A tryptophan on a helix of the target, a DUF2007 domain-containing protein from an unclassified Picosynechococcus, is the centerpiece of this binding site. The binder is a nanobody, and side chains from its framework and all three CDRs gather around that one indole ring.

Target sequence: MTWITIKTTKARWEAEMMGEILTAHSIPNRVLDIGLGIYFGQGSQAALQVRSPDQWTALLLLSPPEDDP

Starting nanobody: QVQLVESGGGLVQAGGSLRLSCAASGFDLNLHDVAWFRRAPGKEREFVAAIDKSGITTFYTDSVKGRFTISRDHAKNTVSLQMNSLRPEDTAVYYCAAMYVDISDGLSNYGLYWGQGTRVTVSA

All structures and binding effects described here are computed predictions, and none has been measured. Residues are numbered sequentially along each chain, without an antibody numbering scheme.

At the start, the binder's Asp33, Ala35, Phe37, Phe47, Ala50, Met99 and Leu112 surround that tryptophan, Trp56. Further along the helix, target Leu59 meets binder Met99 and Leu112, while target Leu60 meets binder Phe37, Arg45 and Trp114. CDR3 residues 107 to 110 follow the target strand from Thr5 to Thr9, hydrogen bonding to its backbone, and binder Asp105 forms a salt bridge with target Lys10. Each design is built on and compared with the best so far, called the reference.

## Design 1: Val34Met/Tyr110Leu

With Val34Met/Tyr110Leu, predicted binding is greatly improved. In CDR3, Tyr110 lies against target Thr5 and Ile6. Leucine keeps the backbone hydrogen bonds to Ile6 and Lys7 but trades Thr5 for Leu59, plausibly filling a hydrophobic space between strand and helix. Binder Met99 also gains target Gln55, and binder Leu107 loses Gln45. Position 34 in CDR1 only grazes Trp56 either way, so the leucine is the likelier cause, though it is not isolated. Both mutations enter the reference.

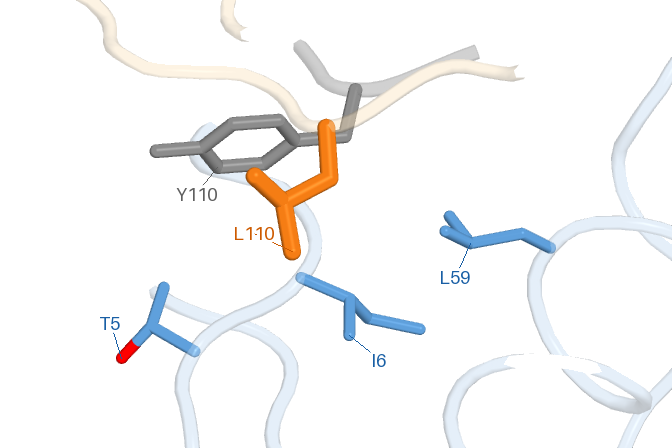
Tyr110Leu, with the old side chain in gray, the new one in orange, and target Thr5, Ile6 and Leu59 in blue. Here and below, any dashes link polar atoms that lie close in one sampled model; the text counts only contacts that most of the models share.

## Design 2: Leu112Tyr

Leu112Tyr sharply reduces predicted binding. This CDR3 leucine rests on target Trp56 and Leu59. Tyrosine keeps both, reaches Leu60 and hydrogen bonds to the Trp56 backbone. Meanwhile, binder Phe59 meets Trp56 and binder Met99 loses Gln55. The larger ring may disturb the fit around the helix despite its added contacts, and leucine stays.

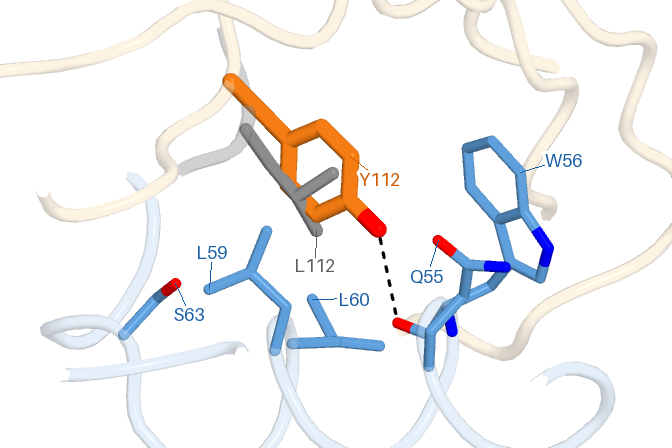
Leu112Tyr beside target Gln55, Trp56, Leu59, Leu60 and Ser63.

## Design 3: Met99His/Leu110Trp

Predicted binding is much reduced by Met99His/Leu110Trp, both in CDR3. Methionine spans target Gln55, Trp56 and Leu59, whereas histidine reaches only Trp56. Tryptophan at 110 gains Thr5 but gives up Leu59 and the backbone bond to Ile6, and binder Asn109 loses its hold on the strand. New framework contacts with target Ser63 and Pro65 apparently cannot compensate. Either mutation could be responsible, and neither is kept.

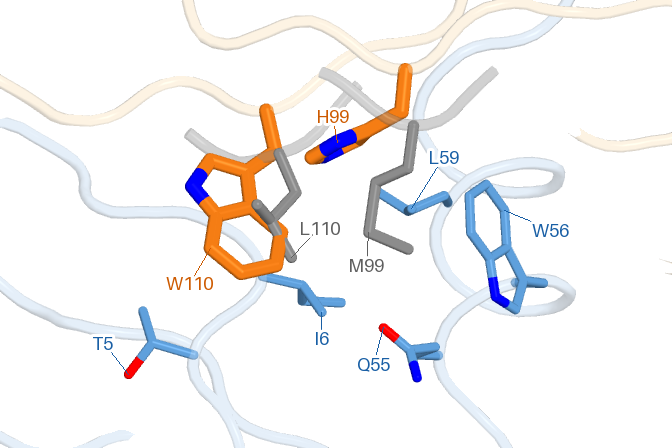
Met99His and Leu110Trp with target Thr5, Ile6, Gln55, Trp56 and Leu59.

## Design 4: Ala35Leu/Ser108Gly

Ala35Leu/Ser108Gly strongly reduces predicted binding and is dropped. No reliable complex emerges, so only the old contacts offer clues. Ala35 in CDR1 touches target Trp56, where leucine may not fit. Ser108 in CDR3 bonds through its backbone to target Thr8, and glycine might loosen that stretch.

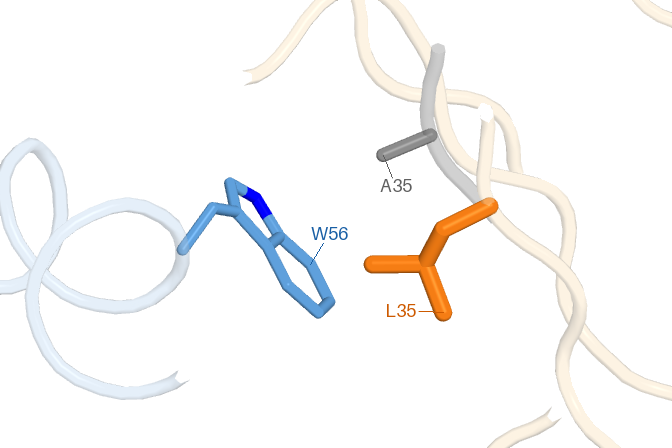
Ala35Leu next to target Trp56.

## Design 5: Leu107Met/Asn109Gln

For Leu107Met/Asn109Gln, predicted binding is reduced. Methionine preserves the CDR3 contacts with target Thr8, Thr9 and Lys10 and adds Gln45. Glutamine, like asparagine, lies against Lys7 and bonds to the Thr8 backbone. These contacts do not explain the loss, although more flexible side chains may cost more to order. The reference stands.

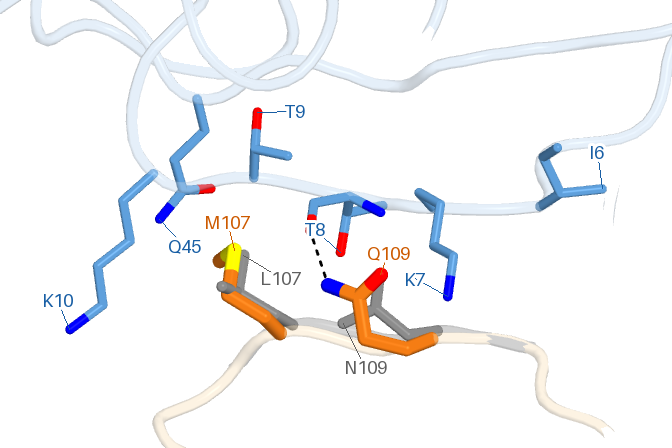
Leu107Met and Asn109Gln along target Ile6 to Lys10, with Gln45.

## Design 6: Met99Asp

Met99Asp alone greatly reduces predicted binding, and the nanobody can no longer be placed with confidence. Methionine offers a long, nonpolar surface to target Gln55, Trp56 and Leu59. Aspartate would shorten that reach and probably bury a charge beside hydrophobic groups. Met99 is retained.

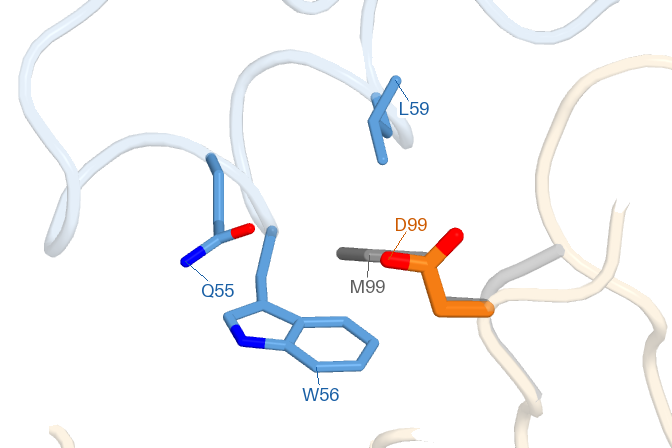
Met99Asp, laid onto the reference pose, with target Gln55, Trp56 and Leu59.

## Design 7: Asp33Arg/Asp105Asn

Asp33Arg/Asp105Asn reduces predicted binding. In CDR1, arginine maintains the contact with target Trp56 and adds a hydrogen bond to Gln55, while binder Leu107 picks up Gln45. In CDR3, the neutral asparagine loses the salt bridge and scarcely reaches target Lys10. The lost charge pair may matter, but the arginine could also carry a cost. Both aspartates stay.

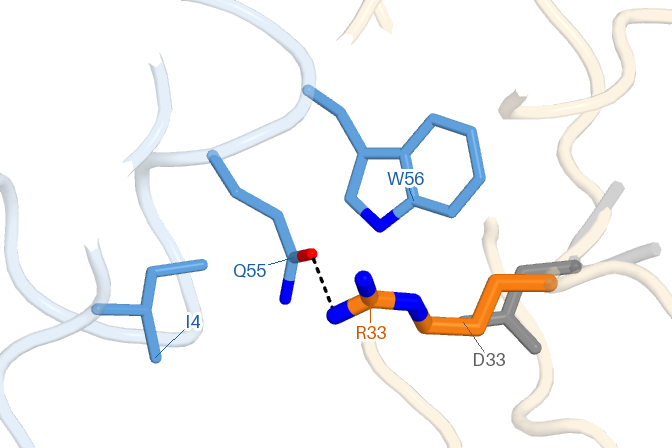
Asp33Arg near target Ile4, Gln55 and Trp56.

## Design 8: Ala35Val/Leu110Asp

Predicted binding is heavily reduced with Ala35Val/Leu110Asp, which yields no dependable pose and is set aside. A branched valine could crowd target Trp56, and aspartate would put a charge where leucine contacts target Ile6 and Leu59. The pair does not separate these explanations.

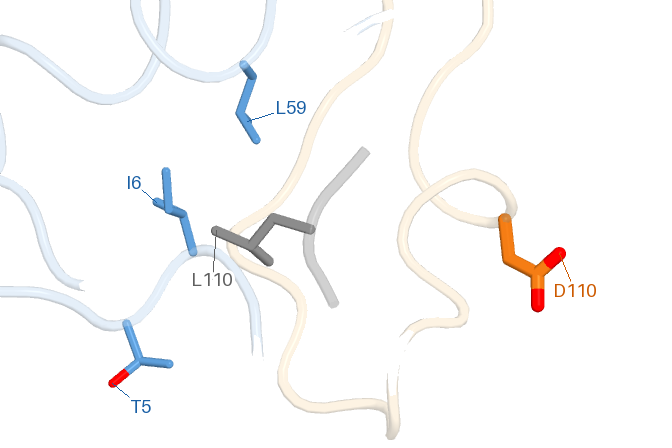
Leu110Asp, superposed on the reference pose, with target Thr5, Ile6 and Leu59.

## Design 9: Met99Asp/Leu110Asp

The combination Met99Asp/Leu110Asp leaves predicted binding greatly reduced and the complex uncertain. Both original side chains touch target Leu59, so two carboxylates would presumably be costly to desolvate there and might repel each other. Since Met99Asp is already damaging alone, this says little about position 110. The reference remains.

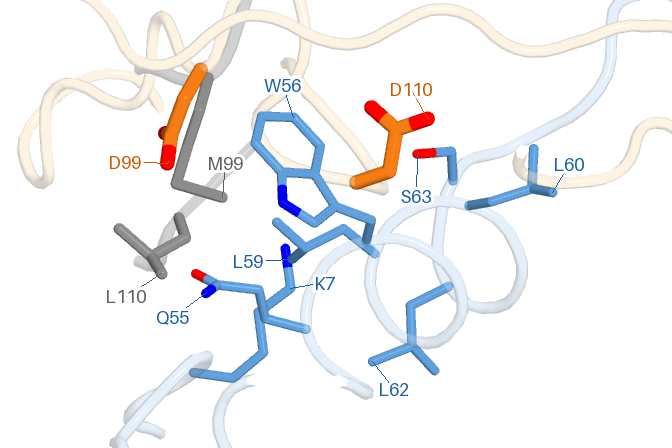
Met99Asp and Leu110Asp, laid onto the reference pose, with target residues including Lys7, Trp56 and Leu59.

## Design 10: Ser108Asp/Asn109Tyr

Ser108Asp/Asn109Tyr reduces predicted binding by a wide margin. Aspartate preserves the backbone bonds to target Thr8, and binder Leu107 gains Gln45. Tyrosine still leans on target Lys7 but loses asparagine's hydrogen bond to the Thr8 backbone. A bulky ring may suit this spot poorly, though the new charge at 108 could contribute. Neither is carried forward.

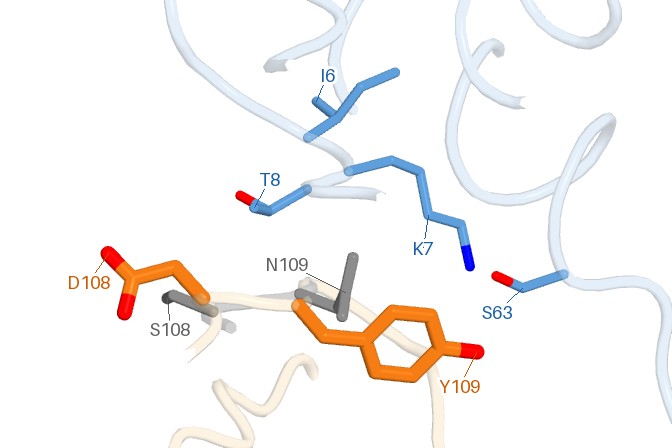
Ser108Asp and Asn109Tyr with target Ile6, Lys7, Thr8 and Ser63.

## Design 11: Gly111Ala

Gly111Ala improves predicted binding and joins the reference. This CDR3 position only brushes target Leu59 before and after, and binder Ser108 actually loses its main-chain pairing with Thr8, so the contacts do not account for the gain. Alanine may help by restricting the loop's flexibility.

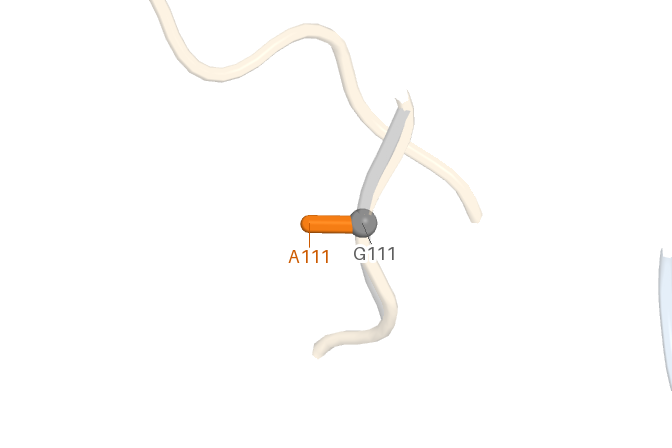
Gly111Ala, with no target residue close enough to be drawn.

## Design 12: Met34Val/Asn109Ser

Predicted binding is improved by Met34Val/Asn109Ser, and both mutations are kept. Position 34 returns to valine, still at the fringe of target Trp56. Serine makes the same Lys7 contact and Thr8 backbone hydrogen bond as asparagine, and binder Leu107 regains Gln45. A shorter polar side chain may let CDR3 settle against the strand, but the valine's share is unknown.

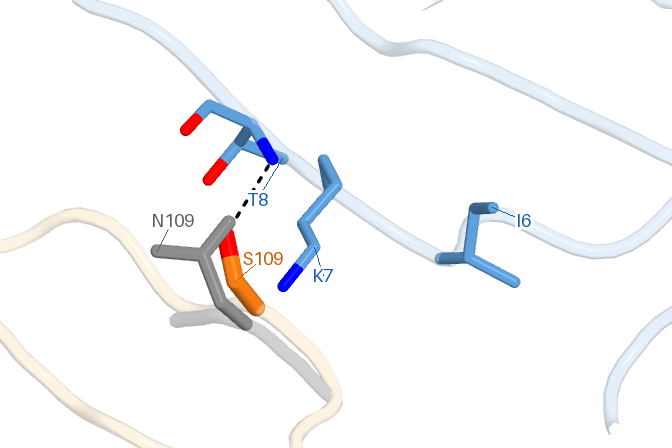
Asn109Ser beside target Ile6, Lys7 and Thr8.

## Design 13: Ala50Ile

With Ala50Ile, predicted binding is severely reduced, and no trustworthy pose is found. Ala50 in CDR2 sits directly against target Trp56, so isoleucine probably takes up space that the indole needs. Alanine stays.

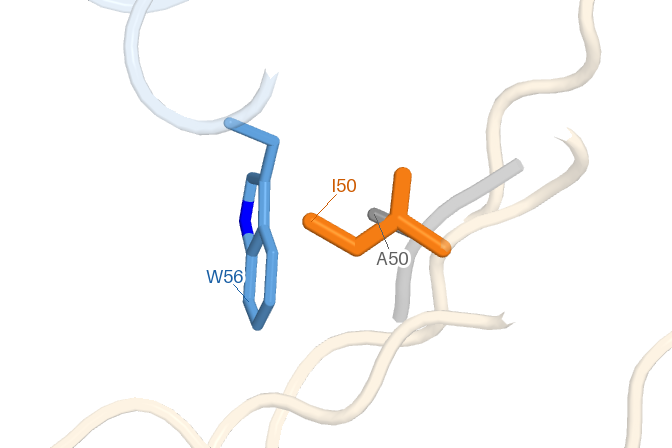
Ala50Ile next to target Trp56.

## Design 14: Ser108Gly

Ser108Gly leaves predicted binding essentially unchanged, and the reference keeps serine. The hydrogen bond to target Thr8 uses the binder's backbone, so glycine still makes it. Binder Asp105 loses its salt bridge to Lys10 at little apparent cost. Although the reference has since changed, this points to Ala35Leu as the main problem in design 4.

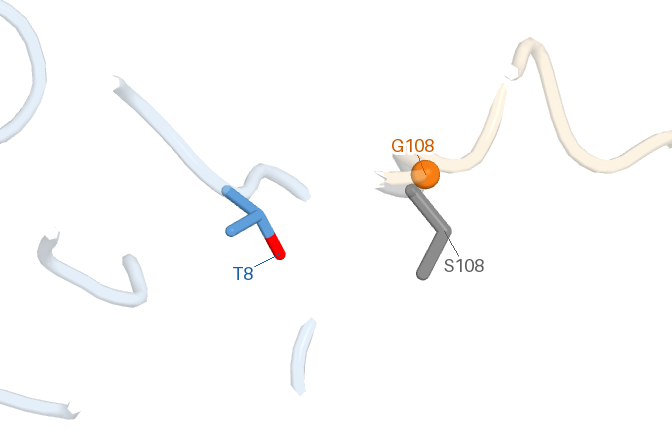
Ser108Gly beside target Thr8.

## Design 15: Leu112Tyr

On the current reference, Leu112Tyr again reduces predicted binding and is discarded. Tyrosine bonds to the backbone of target Trp56 and touches Leu59 and Leu60, but loses leucine's packing against the tryptophan. Binder Phe59 gains Trp56, while binder Met99 loses Gln55 and the Asp105 salt bridge breaks. In both backgrounds, an added hydrogen bond seems a poor exchange for leucine's fit.

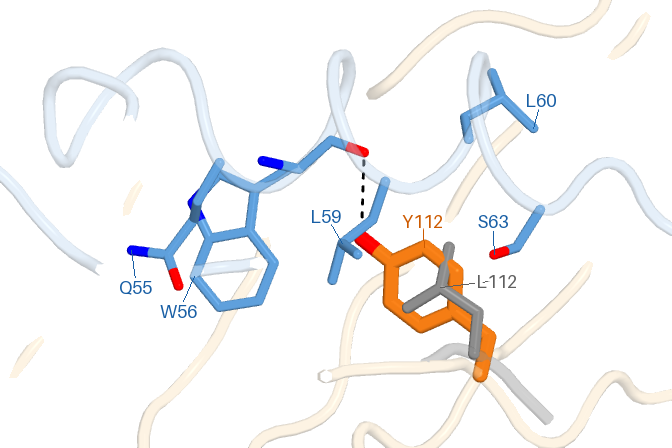
Leu112Tyr among target Gln55, Trp56, Leu59, Leu60 and Ser63.

## Design 16: Leu110Lys

Predicted binding is reduced with Leu110Lys. Lysine keeps the backbone bonds and the contacts with target Ile6 and Leu59, and adds a hydrogen bond to Gln55. Binder Met99 loses Gln55, however, and binder Arg45 gives up a salt bridge with target Glu66 as it and Trp114 meet Pro65. Lysine's methylenes may imitate leucine only partly while its charged tip unsettles the surroundings. Leucine is retained.

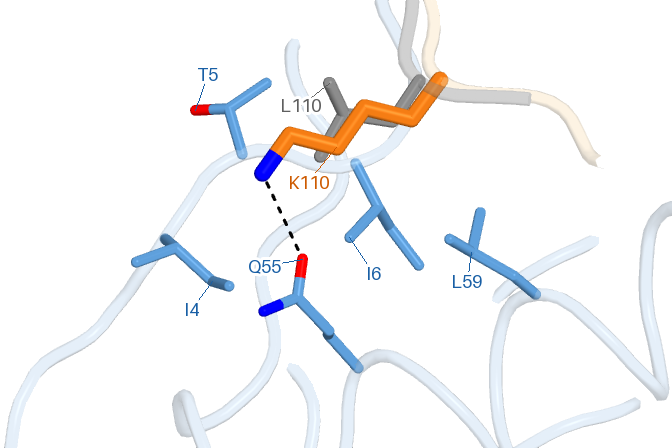
Leu110Lys with target Ile4, Thr5, Ile6, Gln55 and Leu59.

## Design 17: Val34Phe/Ala35Ile

Val34Phe/Ala35Ile greatly reduces predicted binding, giving no credible complex, and neither mutation is kept. Isoleucine at 35 probably crowds target Trp56, consistent with the leucine and valine variants. Phenylalanine at 34 might separately disturb the nanobody's own packing.

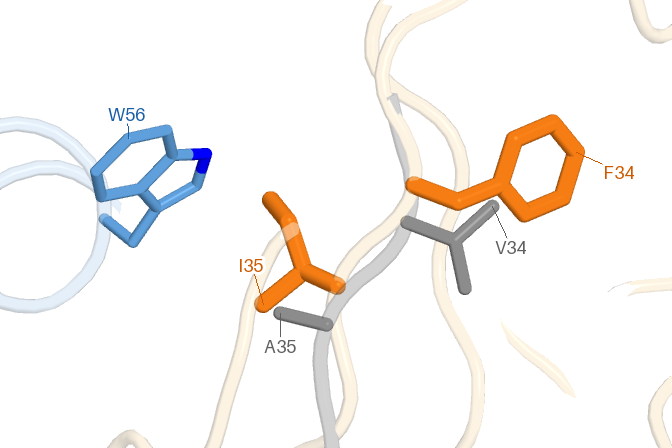
Val34Phe and Ala35Ile near target Trp56.

## What the target asks of a binder

Design 12 is the best of the series, differing from the start by Asn109Ser/Tyr110Leu/Gly111Ala. Its predicted binding is greatly improved over the starting nanobody, and its interface is modelled with moderate confidence.

Final sequence: QVQLVESGGGLVQAGGSLRLSCAASGFDLNLHDVAWFRRAPGKEREFVAAIDKSGITTFYTDSVKGRFTISRDHAKNTVSLQMNSLRPEDTAVYYCAAMYVDISDGLSSLALYWGQGTRVTVSA

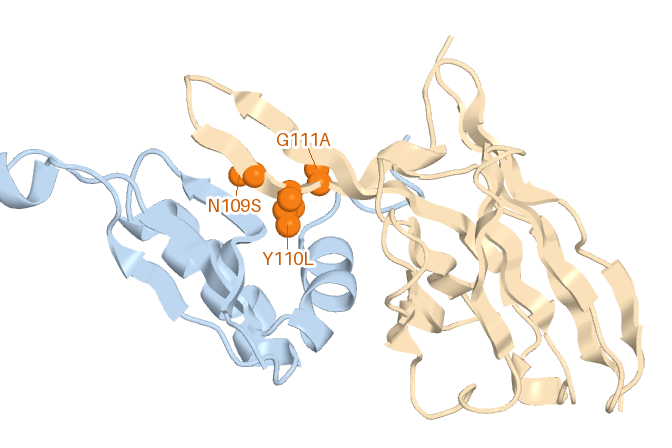
The final complex, with the target in pale blue, the binder in pale orange and the side chains that differ from the start as orange spheres.

The predictions favor a hydrophobic pocket with room for target Trp56. Binder Ala35 and Ala50 appear to leave that room, while Phe37, Phe47, Met99 and Leu112 line the pocket. Larger residues at 35 or 50, aspartate at 99 and tyrosine at 112 are disfavored, although position 35 is only ever changed alongside another. In the framework, Phe37, Arg45 and Trp114 cover target Leu60, and Arg39, Arg45 and Tyr95 make polar contacts with target Glu66, but none of these is tested by mutation.

Along the target strand, the predictions favor a CDR3 that preserves backbone hydrogen bonding, with leucine at 107, a small polar residue at 109 and alanine over glycine at 111. Position 108 tolerates losing its side chain, and the evidence for the salt bridge from Asp105 is mixed. At 110, the favored designs carry leucine, which bridges target Ile6 and Leu59, while those with aromatic or charged residues fare worse. Throughout, the predictions favor a close nonpolar fit over extra hydrogen bonds that bring bulk or charge with them.